Interviewer: The target is a DUF3127 domain-containing protein: MEINGTLVSLLETNSGVGANGPWKKKTFVIETKDKFPKKVAITAWNEQADLADKLSSGSELKISFNLESREFNGKWYTDVKAWKIETFSGSAVSNENNDIPDFIPDETDPLPF

The starting minibinder is: SSLAEDINRFYTLMVSANGGEDPGRGVIHAMLEELVREAPDADEALRRLRRFARENYGIEFSPRQLREIRSALRRILRKARALQ

Backbone model:
Amino acid sequence: MEINGTLVSLLETNSGVGANGPWKKKTFVIETKDKFPKKVAITAWNEQADLADKLSSGSELKISFNLESREFNGKWYTDVKAWKIETFSGSAVSNENNDIPDFIPDETDPLPF
Amino acid sequence: SSLAEDINRFYTLMVSANGGEDPGRGVIHAMLEELVREAPDADEALRRLRRFARENYGIEFSPRQLREIRSALRRILRKARALQ
């Protein structure tokens, strides 16, 4: 899944050390560029959080993301998780797919027939 | 520290206890709100949290984690209840 937007703000950074080593999380907010702009909070982990730290206010972004939901007491909580962050003047970074050469764009924007 | 800072520290402790993997911020906050609302004291809140963590994430807290989490829960319960 992909979304385009303008960086509105960088929110808090969290970090610590877990059983699998150090971890870092950064949340940031974009405003979408569609007909009815919306604000979207996006969470970046580890290497993606490091890239998010380098973003400038007002940057034009393309975010590749996954959605994940968890349930608690009958309510569903959804997180927007970045796995690739692209700037119009910067490099793209991904945990998995950025190294895939010249293949078809991902499934985050499925085409209508 | 503020209530917001204590809640953020609690979330950070939960991420670390979950091996640095995302436990879901919304779920952690909702569970914490339930503990504040329903647990009679910090000892019972910790017992419920330990059960929740075991059942939902497969975690057992280390002694150091327990000390840090207990301390954060005590501060949160005290400060959240003072706002009622």

Designer: All binding outcomes here are predictions, drawn from computed rather than measured structures of the complex.

Interviewer: What happens with G24D and G26I?

Designer: Loop residue G24 grazes target R70 and D79, and G26, in helix 2, grazes target Y77. The predicted effect is strongly negative. No reliable binding pose emerges; perhaps space is tight, or the aspartate repels target D79.

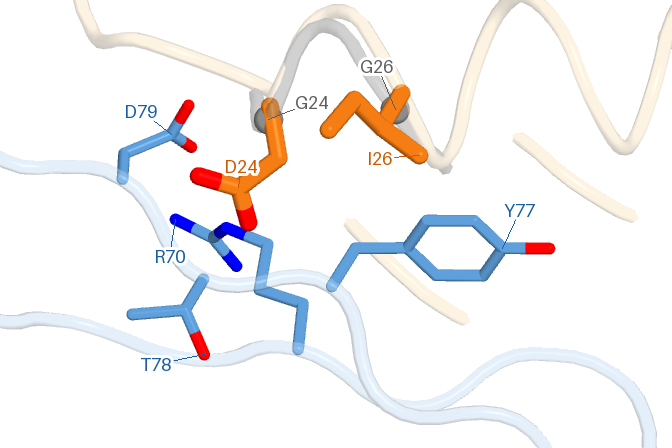
G24D and G26I overlaid on the earlier pose, with old side chains gray, new ones orange, and target R70, Y77, T78 and D79 blue. The close-ups each come from a single predicted structure, whose polar contacts are dashed; the text counts only contacts that most of the models share.

Interviewer: And M31F, in helix 2?

Designer: The methionine rests against target F72. The swap is predicted to improve binding and enters the working design. Phenylalanine keeps that partner, and ring against ring probably fits more snugly.

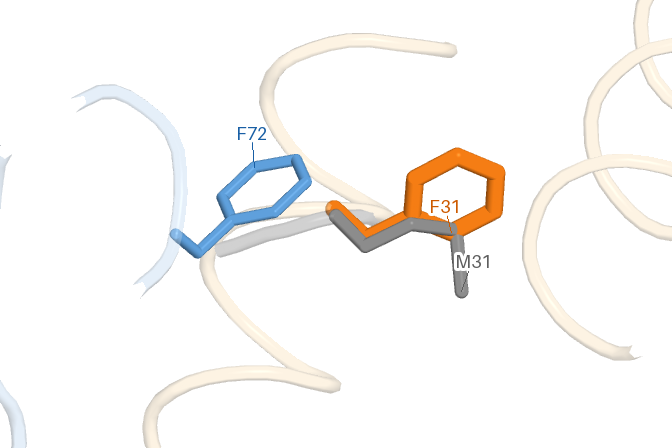
M31F beside target F72.

Interviewer: What about A30L, next door?

Designer: Alanine sits against target F72 and Y77. Leucine ranks far lower. It keeps only F72, and binder P23 loses its backbone hydrogen bond to target R70, suggesting that the bulk pushes the surfaces apart.

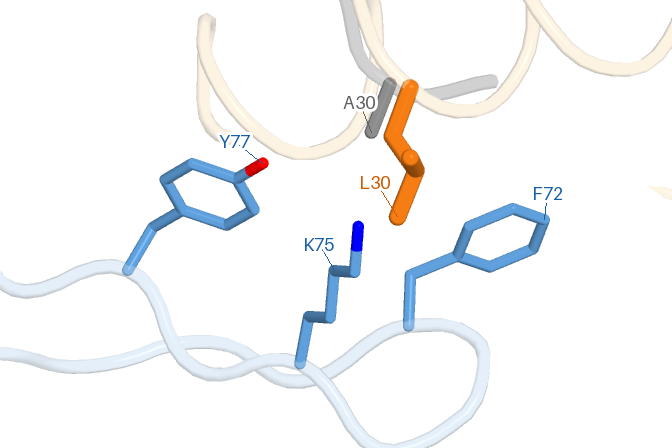
A30L with target F72, K75 and Y77.

Interviewer: How does F52N fare?

Designer: F52 reaches target F72 from helix 3. The variant is expected to be a weaker binder. Asparagine makes no lasting target contact, probably being too small and polar to cover that ring.

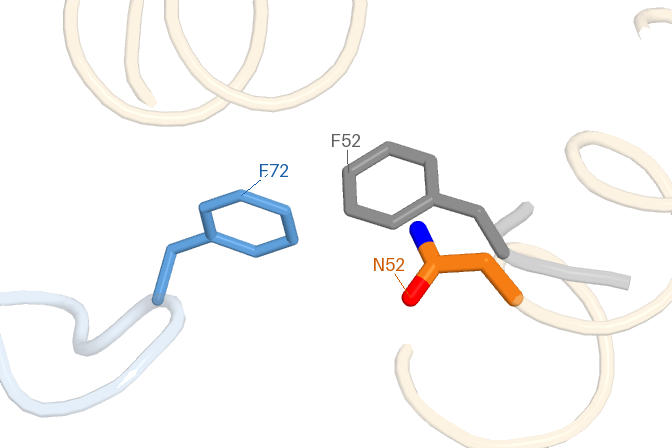
F52N with target F72.

Interviewer: Suppose V15E comes with Y57E.

Designer: V15, in helix 1, lies against target W23 and W45, while Y57, in helix 3, brushes target R70. The pair is predicted to impair binding severely. The binder's placement becomes uncertain. Burying a charge against tryptophans could be costly, though either swap may be responsible.

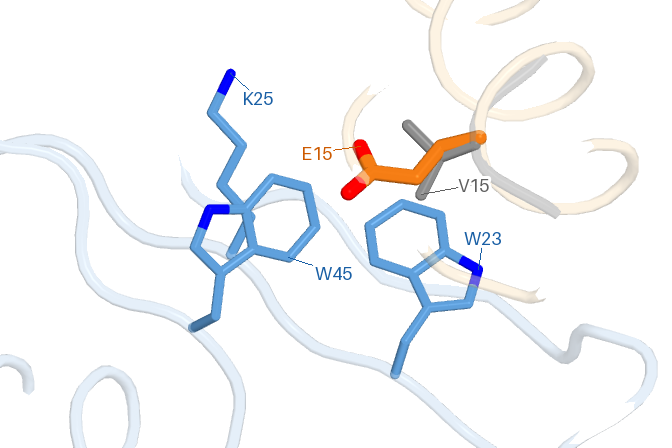
V15E overlaid on the earlier pose, with target W23, K25 and W45.

Interviewer: This step combines S16D, F31V and F52L. What follows?

Designer: S16, in helix 1, hydrogen-bonds to the target's V17 backbone and W23, and both phenylalanines contact target F72. The combination ranks much lower. D16 instead meets target G18 and A19, bonding to the latter's backbone. V31 and L52 still reach F72, but binder V27 no longer does, and binder D22 loses its salt bridge to target K81. The blame can't be divided among the swaps.

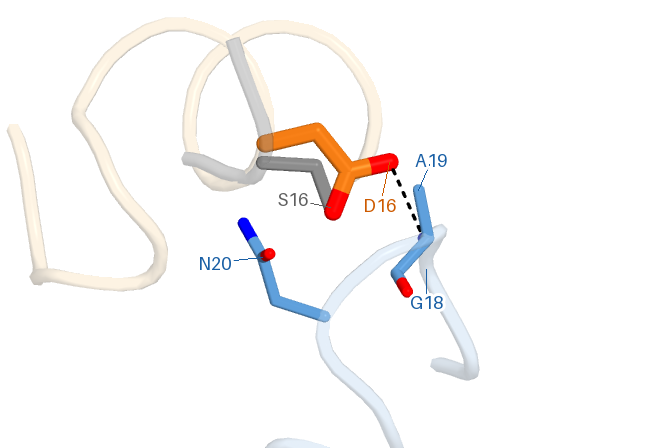
S16D with target G18, A19 and N20, the old binder overlaid on the new pose.

Interviewer: What about D22P with E34Y?

Designer: Loop residue D22 touches target W45, salt-bridges K81 and makes a backbone hydrogen bond to R70, near the target's like-charged D79. E34, in helix 2, hydrogen-bonds to target N73. Together the swaps have a large negative predicted effect. No dependable pose remains; lost polar contacts or proline's constraint on the loop might explain it.

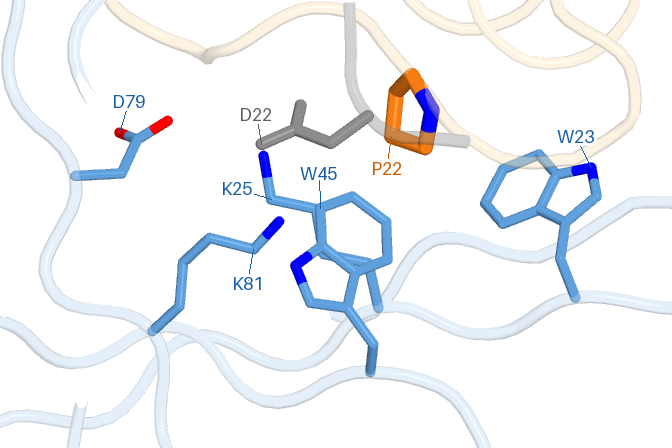
D22P with target W23, K25, W45, D79 and K81.

Interviewer: And D22E with A30L?

Designer: D22 holds those same contacts, and A30 adjoins target F72 and Y77. This is expected to be a far weaker binder. It has no trustworthy pose, and since A30L alone is already damaging, the glutamate's own effect is unclear.

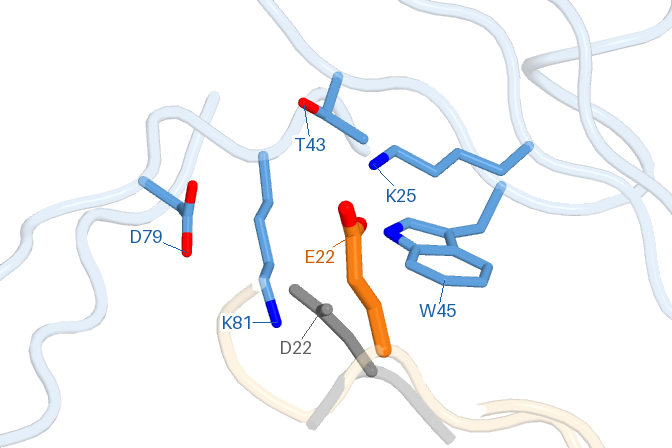
D22E overlaid on the earlier pose, with target K25, T43, W45, D79 and K81.

Interviewer: What does S16L do alone?

Designer: It replaces the serine bonded to target V17 and W23, and is predicted to impair binding greatly. The binder finds no convincing placement. Leucine is bulkier and lacks a hydroxyl, so this spot likely needs a small hydrogen-bonding group.

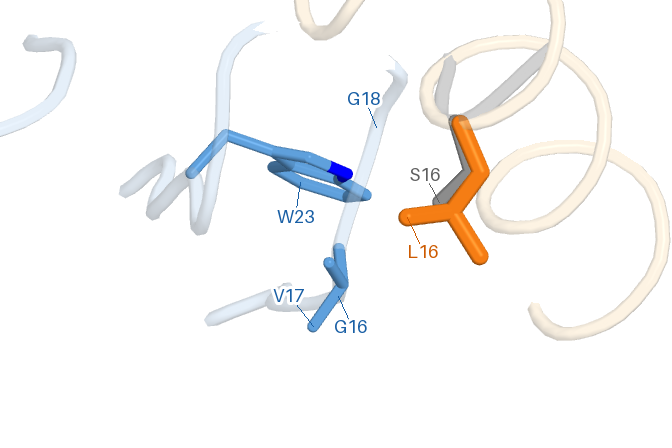
S16L overlaid on the earlier pose, with target G16, V17, G18 and W23.

Interviewer: How about T12S with R25Y?

Designer: T12, in helix 1, hydrogen-bonds to target N14 and touches W23. R25, in helix 2, salt-bridges target E12 but sits near the target's positive K25. The predicted effect is positive, and both join the working design. Serine keeps threonine's contacts, while tyrosine only skims K25. Binder N8 loses its bond to target N14, and binder V27 leaves target Y77. Relief of charge repulsion may outweigh those losses, but neither swap is isolated.

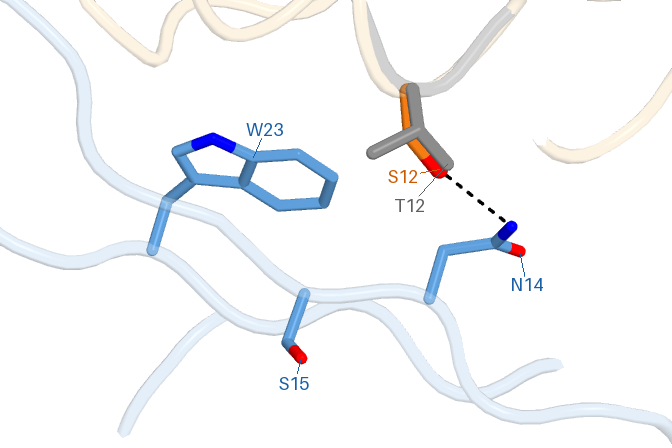
T12S with target N14, S15 and W23.

Interviewer: And S62T?

Designer: This loop serine has no persistent target contact. Predicted binding is essentially unchanged. Threonine finds no partner either, and the working design keeps serine.

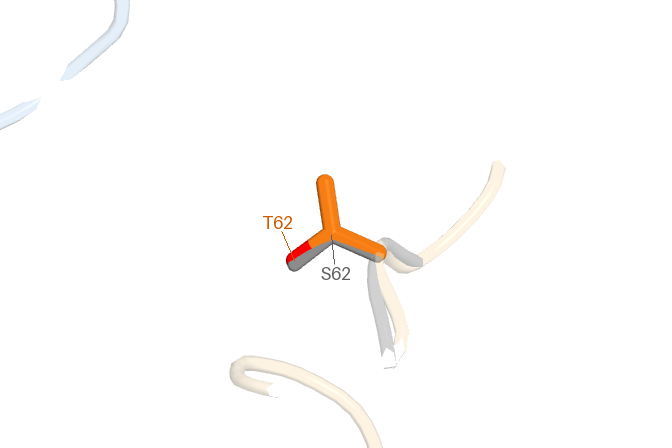
S62T, the old binder overlaid on the new pose, with no target residue near enough to draw.

Interviewer: What comes of V27Y?

Designer: This helix 2 valine nestles against target R70 and F72. Tyrosine ranks far lower. It keeps both and adds target E71, while binder E34 gains contact with F72. The contacts don't explain the drop, though crowding is possible.

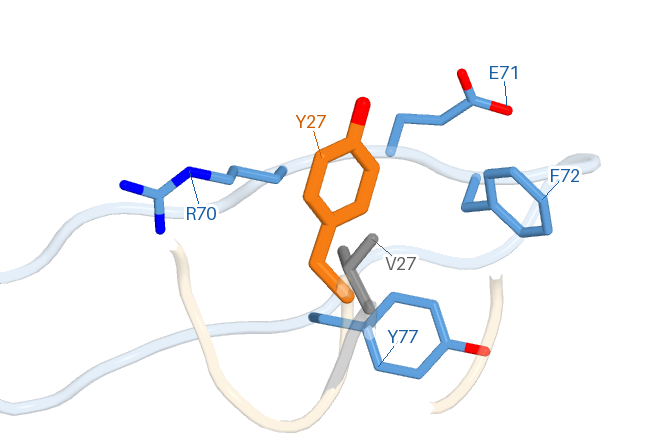
V27Y with target R70, E71, F72 and Y77.

Interviewer: This step pairs G24T with A30V. How does it go?

Designer: G24 lightly touches target R70 and D79, and A30 meets target F72 and Y77. The pair is predicted to impair binding. Valine keeps alanine's partners, threonine lies against target R70 and Y77, and binder V27, N56 and Y57 gain contacts. However, binder D22 and P23 lose their backbone bonds to R70, so added bulk may displace the loop.

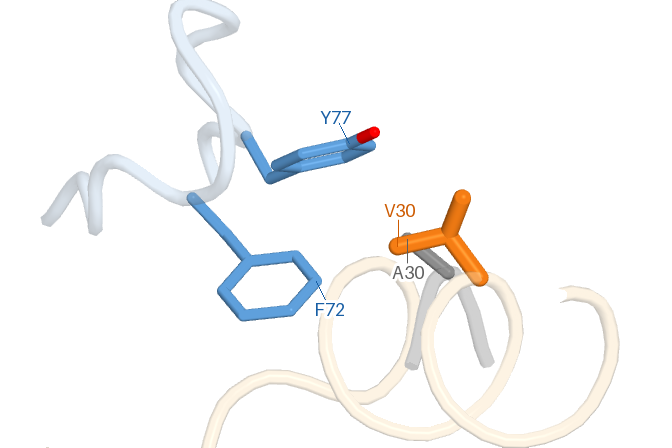
A30V with target F72 and Y77.

Interviewer: What about Y11F, P23I and Y25L?

Designer: Y11, in helix 1, leans on and hydrogen-bonds to target K25, which binder Y25 grazes. Loop residue P23 has its backbone bond to target R70. The expected result is a weaker binder. F11 keeps the packing without the bond, I23 only brushes R70, and L25 still grazes K25. The missing hydroxyl at position 11 is a plausible cause, though not isolated.

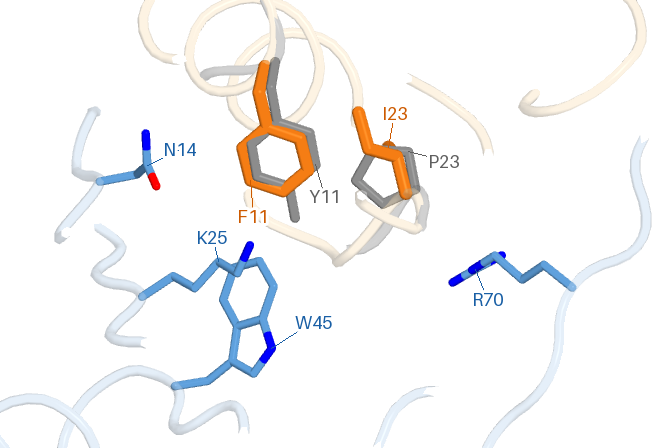
Y11F and P23I with target N14, K25, W45 and R70.

Interviewer: And P23G with Y25Q?

Designer: Again, proline bonds to target R70 and tyrosine skims target K25. The predicted effect is sharply negative. Glycine keeps the backbone bond, and glutamine bonds to K25 and meets target D79, but the pose shifts. Binder D22 trades its bonds to target R70 and K81 for a salt bridge with K25, and binder S12 loses its bond to target N14. A looser loop or the new polar contact may pull the binder out of register.

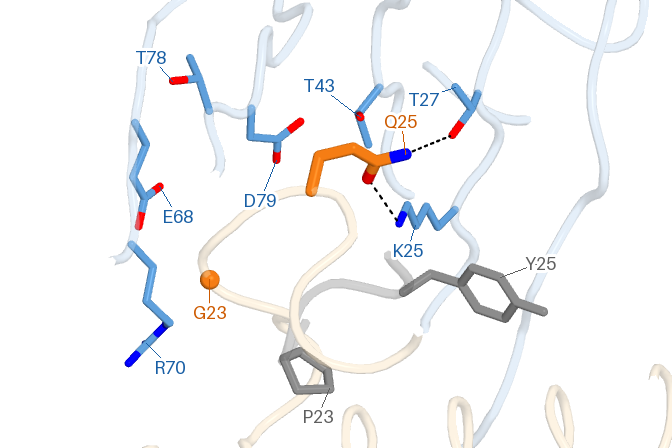
Y25Q and P23G with target K25, T27, T43, E68, R70, T78 and D79, the old binder overlaid on the new pose.

Interviewer: What happens with N8S, P23V and S62T?

Designer: N8, in helix 1, now hydrogen-bonds to target E12, P23 bonds to target R70, and S62 has no steady partner. This step ranks higher, and all three swaps carry forward. S8 hydrogen-bonds to target N14, including through backbone, while V23 merely brushes R70 and T62 stays unengaged. Binder Y11 gains packing with target N14, and binder V27 regains target Y77. Since S62T alone changes little, the gain probably comes from the other swaps, perhaps through a closer fit around N14.

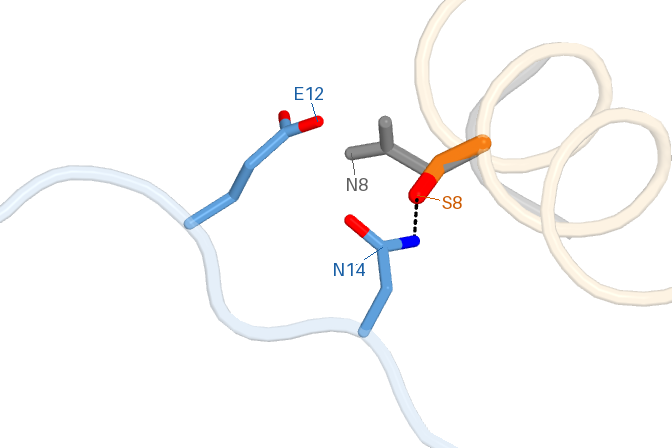
N8S with target E12 and N14.

Interviewer: Which design is best overall?

Designer: The one carrying N8S, T12S, P23V, R25Y, M31F and S62T, expected to be a much stronger binder than the start: SSLAEDISRFYSLMVSANGGEDVGYGVIHAFLEELVREAPDADEALRRLRRFARENYGIEFTPRQLREIRSALRRILRKARALQ

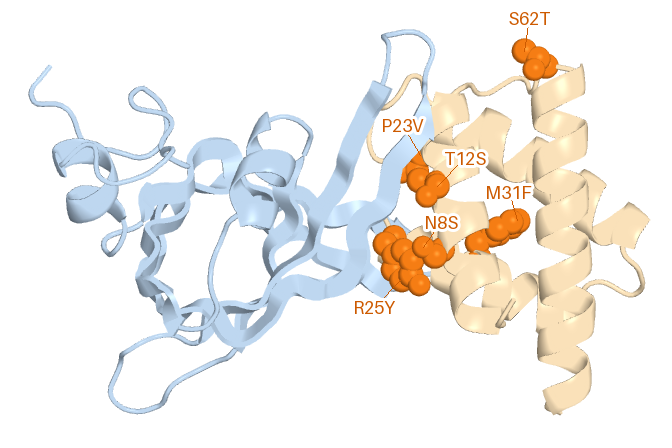
The final complex, with the target pale blue, the binder pale orange, and side chains that differ from the start as orange spheres.

Interviewer: What does this target want from a binder?

Designer: The predictions favor a hydrophobic cluster around target F72: phenylalanines at binder positions 31 and 52, with compact valine at 27 and alanine at 30. Beside it, binder E34 hydrogen-bonds to target N73.

Along helix 1, they favor serines at 8 and 12 for target N14, serine at 16 for target V17 and W23, tyrosine at 11 for target K25, and valine at 15 against the target's tryptophans. The best design also keeps D22 and G24 in its loop, accepts valine at 23 and has uncharged tyrosine at 25. Many of these preferences rest on combined swaps.

The clearest things to avoid are bulk at 16, 27 or 30 and a small polar residue at 52. More tentatively, avoid charge at 15 and glycine at 23.